Client: Which surface of the target does the binder cover?

Consultant: The target is a 3D domain-containing protein from Bacillales. The binder, a 91-residue minibinder, lays its second and third helices across a largely hydrophobic patch of strands, bordered by loops with polar and charged side chains. Structures and outcomes here are all computed, with each effect reflecting how a model rates the predicted interface.

Client: This is the target sequence: MWASFEITAYTAGKESTGKEPGDPGYGITASGKPVRPNHTIAVDWAVIPAGSIVKIEGLEPYYVVEDVGSDIKGNRIDIYMPELGDALQFGRQKRRVWIMKH

And this is the starting design: SRILSDEELEELFEEAEEFLEVMREVLKKKGVSDKEIESLLELLREFARENIKTKDQFYDFAYAAIEFVNEGKLKFDEEDRRKFKKALGLQ

Predicted starting complex, target first:
Amino acid sequence: MWASFEITAYTAGKESTGKEPGDPGYGITASGKPVRPNHTIAVDWAVIPAGSIVKIEGLEPYYVVEDVGSDIKGNRIDIYMPELGDALQFGRQKRRVWIMKH
Amino acid sequence: SRILSDEELEELFEEAEEFLEVMREVLKKKGVSDKEIESLLELLREFARENIKTKDQFYDFAYAAIEFVNEGKLKFDEEDRRKFKKALGLQ
Repeated sequence: MWASFEITAYTAGKESTGKEPGDPGYGITASGKPVRPNHTIAVDWAVIPAGSIVKIEGLEPYYVVEDVGSDIKGNRIDIYMPELGDALQFGRQKRRVWIMKH
Repeated sequence: SRILSDEELEELFEEAEEFLEVMREVLKKKGVSDKEIESLLELLREFARENIKTKDQFYDFAYAAIEFVNEGKLKFDEEDRRKFKKALGLQ
């Protein structure tokens, strides 16, 4: 079974998280793991449990729910991307999502 | 279902590896790239080792993995499903 999600992208930098290199917790997800490209997503854990594996339609990677965000609620996914340019180019998209719940 | 001993868990993870090898074979047949297959199998293996403590949890994991892949992009046919059942001892 699939659901429609609004998908955006974020970086570890100040523009997304308010943190800079050297700040406490920089690049560390809410689950305590470091961010990883093609792997880490932020989601509302009340919607998709932490540790769940997620496939997003048309995107090659399998993602893991490891992070949260203050604005990431409901059927919303925020994909970690190391480069700001890539995150901006990704923009905001609506896609089908499949979940293997943890 | 009961919490398995360390020896029982080791045997179960060997069965999990057999199941994952069948998943690899099926996905290769469907034309999925080696990179995508290995990415998925690594995540499934990690999931299993972190979460499975009982036989019921192992079967729940295997079923969930099969349906997750089937619903995402691929349609498993009856031959594929027979291979999974055989790997799980469910013929």

True or false: A65Q would boost the binder's affinity for the target.

Consultant: False; predicted affinity drops sharply. The binder's Ala65, on helix 3, rests against the target's Met100, and with glutamine there is no reliable docked structure. A longer, polar side chain probably has too little room. The starting design remains the running best.

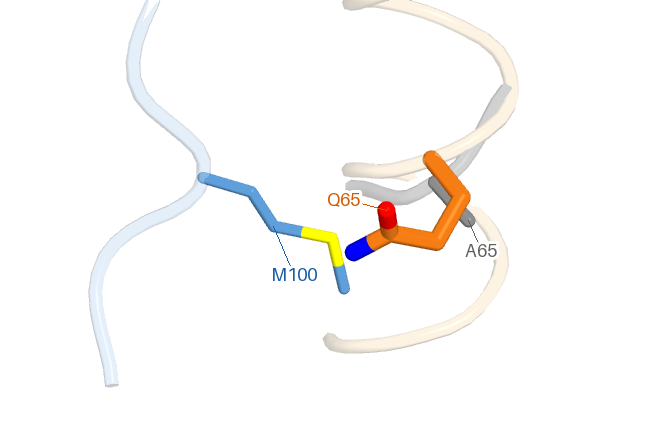
A65Q laid onto the earlier pose near Met100, with the old side chain gray, the new one orange and target residues blue. Throughout, dashed lines are the polar contacts of just the one model drawn; the description keeps to bonds found in a majority of the models.

Client: Could L43M give the binder a tighter hold on the target?

Consultant: No, the modelled hold is looser, so leucine stays. The binder's Leu43, on helix 2, touches the target's Ile53, Tyr62 and Val64. Methionine keeps those partners and adds His39, so the contacts don't explain the decline.

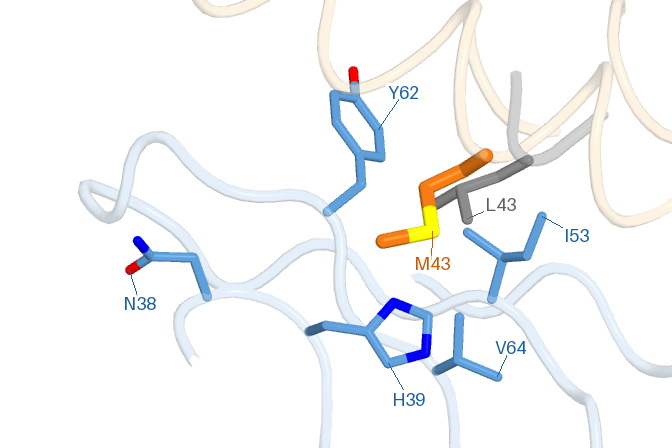
L43M with the target's Asn38, His39, Ile53, Tyr62 and Val64.

Client: F68K: keep or toss, binding-wise?

Consultant: Toss; predicted binding worsens greatly. The binder's Phe68, on helix 3, nestles among the target's Ile53, Lys55, Tyr62, Trp98, Ile99 and Met100. With lysine, the model cannot place the binder with confidence. Putting a positive charge into this greasy site, next to another lysine, is likely costly.

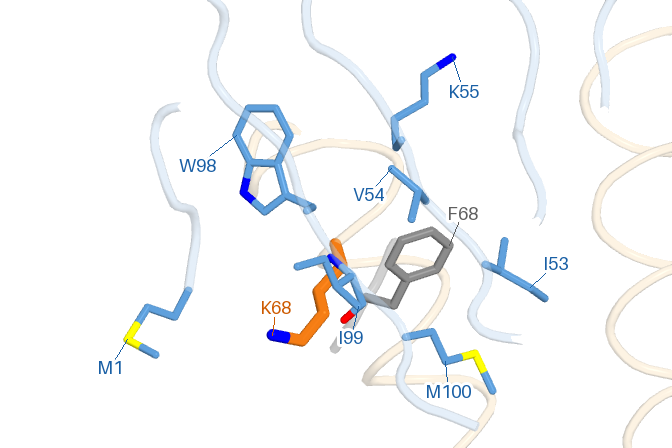
F68K laid onto the earlier pose among the target's Ile53, Lys55, Trp98, Ile99 and Met100.

Client: Is binding better after F47H+A64W+E71L, or not?

Consultant: Not. It's predicted to be far worse, and none is kept. On helix 2, the binder's Phe47 lies against the target's Met100 and His102. On helix 3, Ala64 grazes Met100, while Glu71 hydrogen-bonds to the target's Met1 and, through its backbone, Trp98. The new design has no dependable pose, and the blame can't be pinned on one substitution.

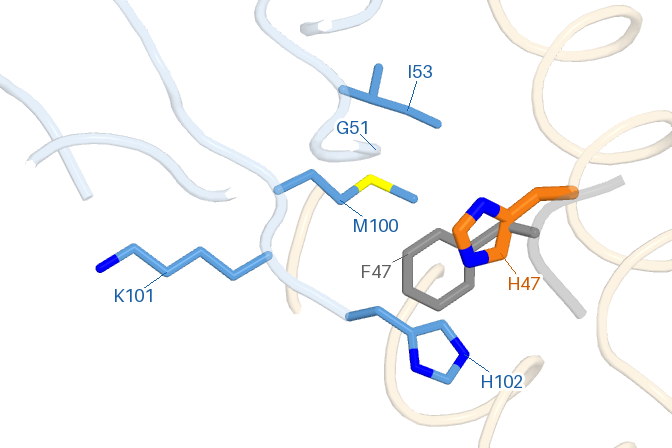
F47H with the target's Gly51, Ile53, Met100, Lys101 and His102.

Client: Is binding to the target preserved, improved, or reduced following A65R?

Consultant: Greatly reduced in the prediction, so it is dropped. Like glutamine, arginine replaces the binder's small methyl group against the target's Met100 and leaves no convincing complex. Both results suggest a tight spot that is unsuited to long, polar side chains.

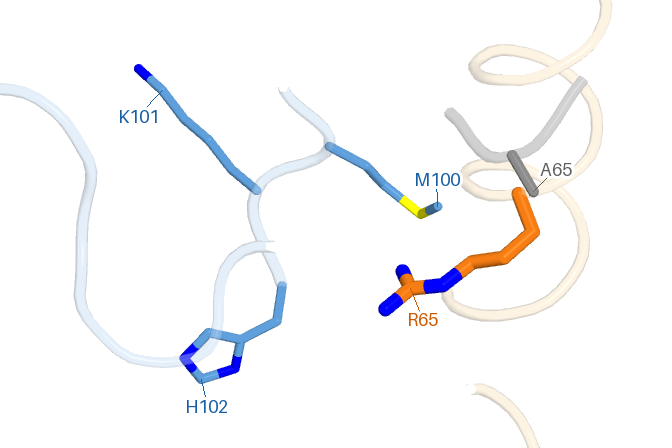
A65R with the target's Met100, Lys101 and His102.

Client: Could F68V strengthen the binder's attachment to the target?

Consultant: No, it is predicted to weaken it a great deal, and phenylalanine stays. The ring's broad contact, from the target's Ile53 to Met100, gives way to an uncertain pose. Valine is hydrophobic, but presumably too short to span that site.

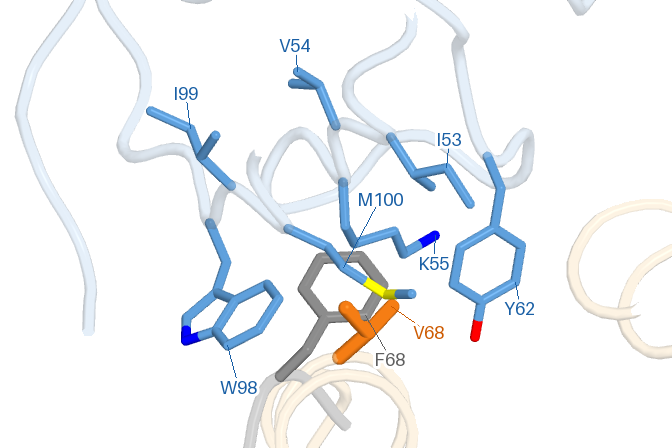
F68V among the target's Ile53, Lys55, Tyr62, Trp98, Ile99 and Met100.

Client: True or false: L43K+F47Q+F61W would raise affinity.

Consultant: True, predicted affinity goes up substantially, making this the running best. The binder's Lys43 keeps leucine's partners, adds the target's His39, and hydrogen-bonds to the backbone of Asn38 and Tyr62. Gln47 leans on the target's Ile53 where phenylalanine met Met100 and His102. On helix 3, Trp61 only skims Met100, which Phe61 pressed against.

Elsewhere, the binder's Glu42 gains a salt bridge with the target's Arg36, and its Leu44 reaches Ile53. Helix 2 may be settling more comfortably, but the credit belongs to the substitutions as a group.

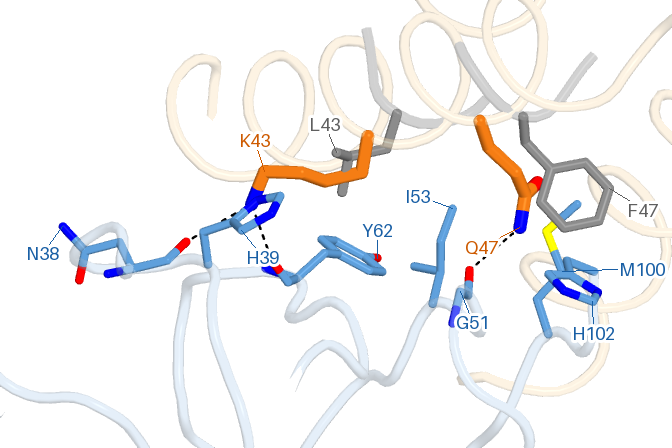
L43K and F47Q with the target's Asn38, His39, Gly51, Ile53, Tyr62, Met100 and His102.

Client: Could G72A tighten the hold?

Consultant: Yes, the model gives a tighter hold, and Ala72 joins the running best. The binder's Gly72, on helix 3, hardly reaches the target's Trp98, whereas alanine sits against both Trp98 and Lys55. Its methyl group seems to fill a small gap, and alanine also favors a helix more than glycine does.

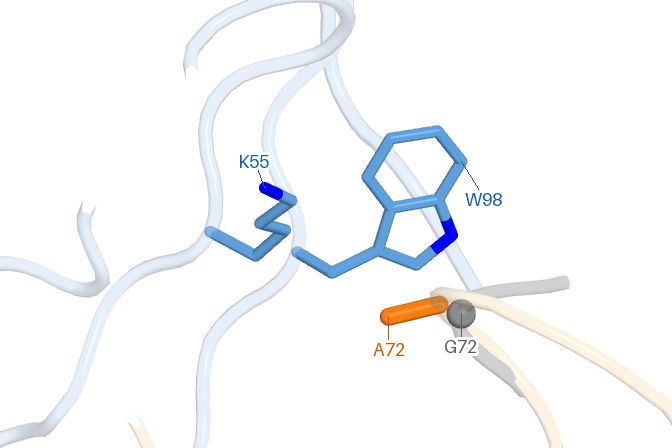
G72A with the target's Lys55 and Trp98.

Client: Keep or toss F68M?

Consultant: Toss; computed binding is much worse. Methionine retains the target's Ile53, Tyr62, Ile99 and Met100 but lets go of Lys55 and Trp98. The binder also loses Glu36's hydrogen bond to Tyr62 and Ala72's contact with Lys55. A flexible chain apparently cannot support the neighboring contacts as a flat ring does.

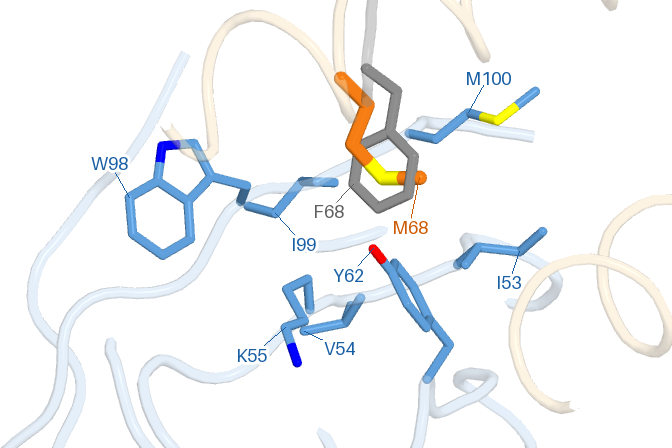
F68M among the target's Ile53, Lys55, Tyr62, Trp98, Ile99 and Met100.

Client: Is binding better with K35H+E42Y+F68V?

Consultant: No, it's far worse in the model, and the set is discarded. On the binder's helix 2, His35 only brushes the target's Glu60, where lysine made firm contact, and Tyr42 gives up the salt bridge with Arg36. Val68 retains just the target's Trp98 and Met100, while the binder's Glu36 hydrogen bond and Lys43 packing with Tyr62 disappear. Given its earlier result alone, F68V could account for the drop, though the others may contribute.

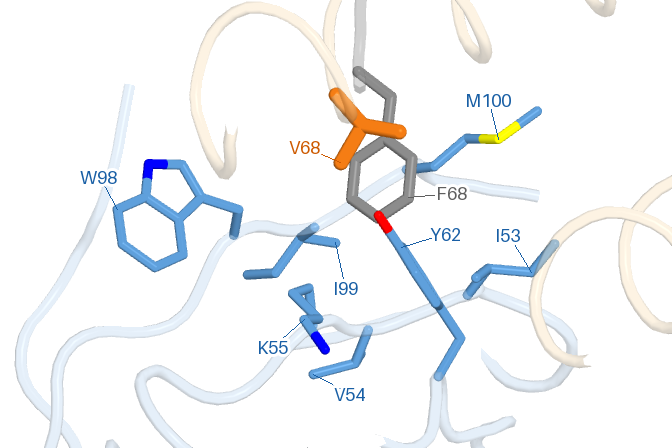
F68V in this combination, with the target's Ile53, Lys55, Tyr62, Trp98, Ile99 and Met100.

Client: Does A64F preserve, improve or reduce binding?

Consultant: It reduces predicted binding, so alanine stays. In the running best, the binder's Ala64 touches the target's Met100, and phenylalanine finds no further partner. Meanwhile, a hydrogen bond from the binder's Gln47 to the target's Gly51 backbone is lost. The extra bulk may nudge the neighboring helix out of position.

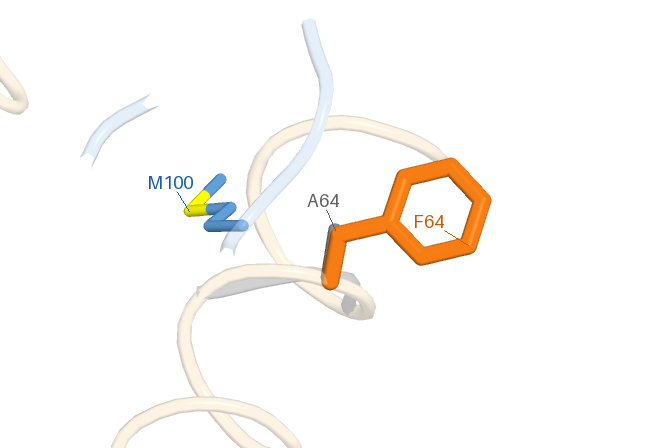
A64F beside the target's Met100.

Client: Could N51E boost binding?

Consultant: No, it is predicted to reduce binding sharply, and it is set aside. The binder's Asn51, on helix 2, lies against the target's His102 and hydrogen-bonds to it. Glutamate does both too, so the contacts leave the loss unexplained. One possibility is that a negative charge is unwelcome beside this last residue of the target chain.

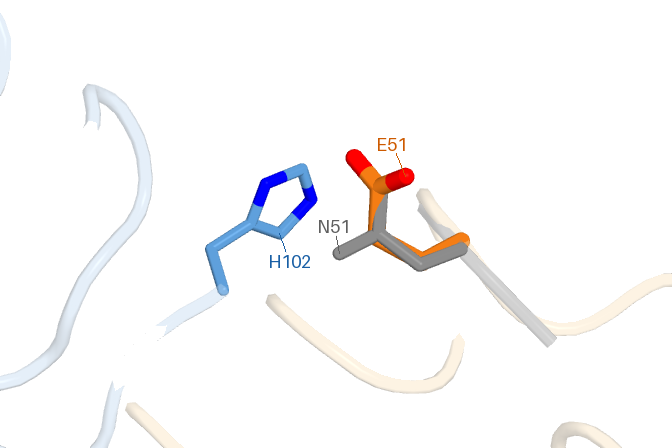
N51E beside the target's His102.

Client: True or false: F68I would increase affinity.

Consultant: False; expected affinity falls steeply, and the running best stands. Isoleucine holds the target's Trp98, Ile99 and Met100 but misses Ile53, Lys55 and Tyr62. As with methionine, the binder's Glu36 loses its hydrogen bond to Tyr62 and its Ala72 leaves Lys55. A branched chain seems to cover only one side of the site.

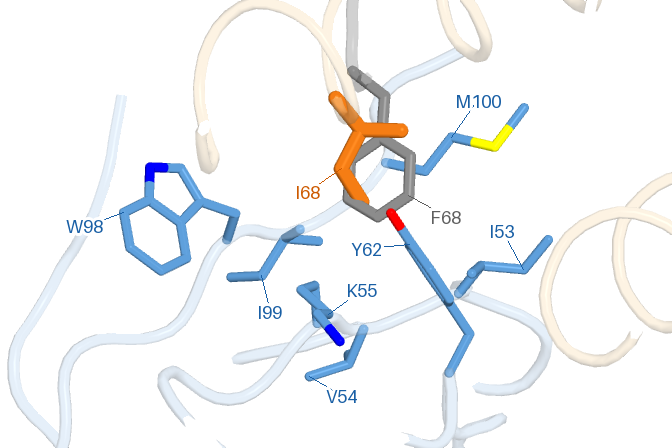
F68I among the target's Ile53, Lys55, Tyr62, Trp98, Ile99 and Met100.

Client: Could F68Y give a firmer grip?

Consultant: No, the predicted grip is much looser, so phenylalanine remains. Tyrosine keeps the ring that fits between the target's Ile53, Trp98 and their neighbors, yet no trustworthy pose emerges. The added hydroxyl may clash, or be buried without a hydrogen-bond partner. Being aromatic is apparently not enough.

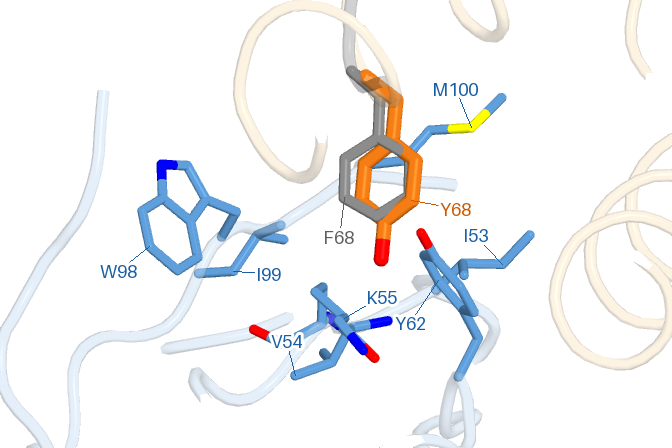
F68Y laid onto the earlier pose among the target's Ile53, Lys55, Tyr62, Trp98, Ile99 and Met100.

Client: K43A: keep or toss?

Consultant: Keep; modelled binding improves, and this becomes the running best. The binder's Ala43 touches only the target's Ile53, giving up lysine's backbone hydrogen bonds and its contacts with His39, Tyr62 and Val64. The binder's Gln47 now reaches the target's His102, and its Glu46 comes near the like-charged Glu66. A small side chain may let helix 2 sit closer, which would also fit methionine's poor showing. Lysine's hydrogen bonds appear dispensable.

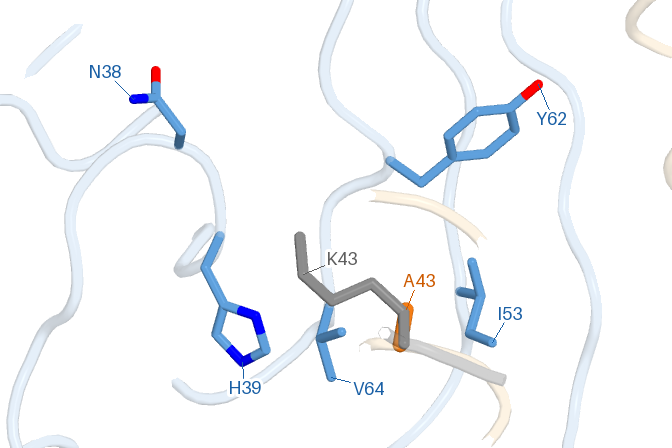
K43A with the target's Asn38, His39, Ile53, Tyr62 and Val64.

Client: After A43L+Q47F+W61F, is binding better or not?

Consultant: Not. The prediction is far worse, so these starting residues are not restored. The binder's Leu43 regains the target's Tyr62 and Val64, and Phe61 regains firm contact with Met100. Phe47 adds Met100 and Lys101 but cannot make glutamine's hydrogen bond to the Gly51 backbone.

Farther away, the binder's Ser33 and Lys35 lose the target's Glu60, and its Glu36 loses the salt bridge with Lys55. Together, these substitutions seem to buy local hydrophobic contact at the expense of the polar rim.

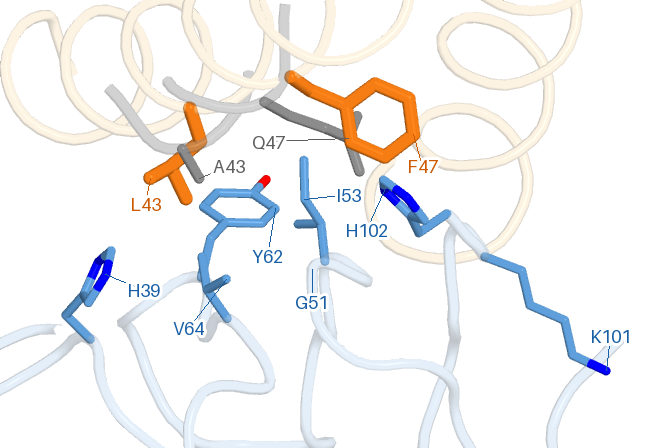
Q47F and A43L with the target's His39, Gly51, Ile53, Tyr62, Val64, Lys101 and His102.

Client: Is binding preserved, improved, or reduced by S39L+E71R+K73A?

Consultant: Heavily reduced, as computed, and none carries forward. The binder's Ser39, on helix 2, hydrogen-bonds to the target's Tyr62 backbone. On helix 3, Glu71's backbone bonds to Trp98, and Lys73 skims Tyr62. Afterward the binder docks differently, and none of these positions keeps a stable contact. Leucine cannot replace serine's hydroxyl, but any of the substitutions could be responsible.

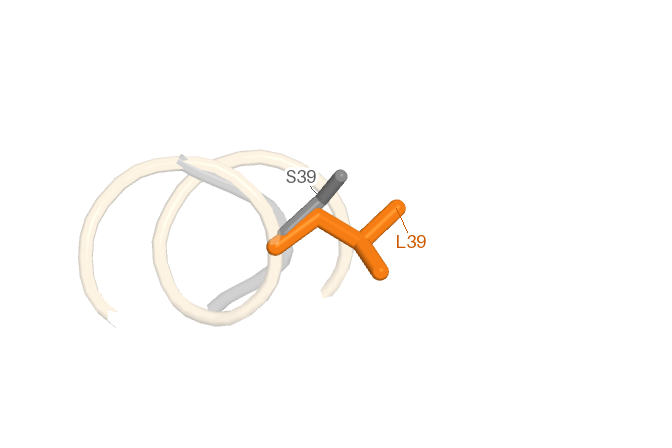
S39L with the old binder laid onto the new pose and no target residue close enough to draw.

Client: Could A72V strengthen binding?

Consultant: No, it is expected to weaken binding, and alanine is retained. Valine still meets the target's Lys55 and Trp98, but the binder loses Glu36's hydrogen bond to Tyr62 and Glu71's backbone bond to Trp98. The branched side chain probably overfills the gap.

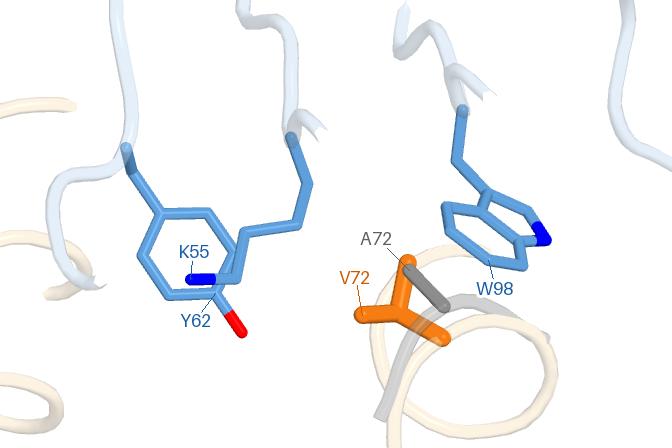
A72V with the target's Lys55, Tyr62 and Trp98.

Client: True or false: A72G would boost affinity.

Consultant: False; predicted affinity goes down, so Ala72 stays. Glycine loses the target's Lys55 and scarcely reaches Trp98, and the binder's Glu36 again loses its hydrogen bond to Tyr62. Taken with valine, this suggests that a methyl group is about the size the gap accepts.

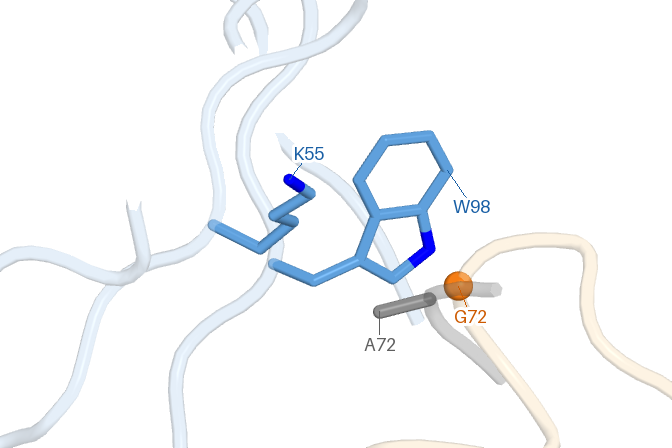
A72G with the target's Lys55 and Trp98.

Client: Which design is best overall?

Consultant: The one carrying L43A+F47Q+F61W+G72A relative to the start. It has a confidently modelled interface and far better predicted binding than the starting design.

Its sequence is: SRILSDEELEELFEEAEEFLEVMREVLKKKGVSDKEIESLLEALREQARENIKTKDQFYDWAYAAIEFVNEAKLKFDEEDRRKFKKALGLQ

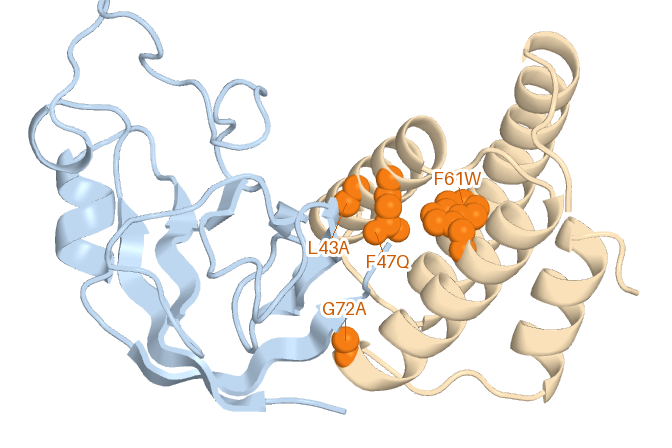
The final complex, with the target pale blue, the binder pale orange and side chains that differ from the start as orange spheres.

Client: So what does this target want from a binder?

Consultant: The predictions favor phenylalanine at binder position 68, spanning the target's Ile53, Lys55, Tyr62, Trp98, Ile99 and Met100. Every replacement tried does much worse, even tyrosine. Around it they favor alanines: binder positions 64 and 65 against Met100, 72 against Lys55 and Trp98, and 43 against Ile53. The binder's Leu40 and Leu44 add hydrophobic contact with Tyr62, Ile53 and Met100, though neither is varied.

At the rim they favor a neutral Asn51 on the binder beside the target's His102. Gln47, which bonds to the target's Gly51 backbone, and Trp61 are supported only as part of a group. The final binder also pairs Glu36 with the target's Lys55 and Tyr62, Ser33 with Glu60, Ser39 with Tyr62's backbone, Glu46 with Lys33 and Arg36, and Glu50 with Lys33, although none of these is tested alone.

The predictions argue against enlarging those alanines, or placing glycine at binder position 72 or glutamate at 51. Above all, avoid disturbing Phe68 or adding bulk that costs the surrounding hydrogen bonds and salt bridges.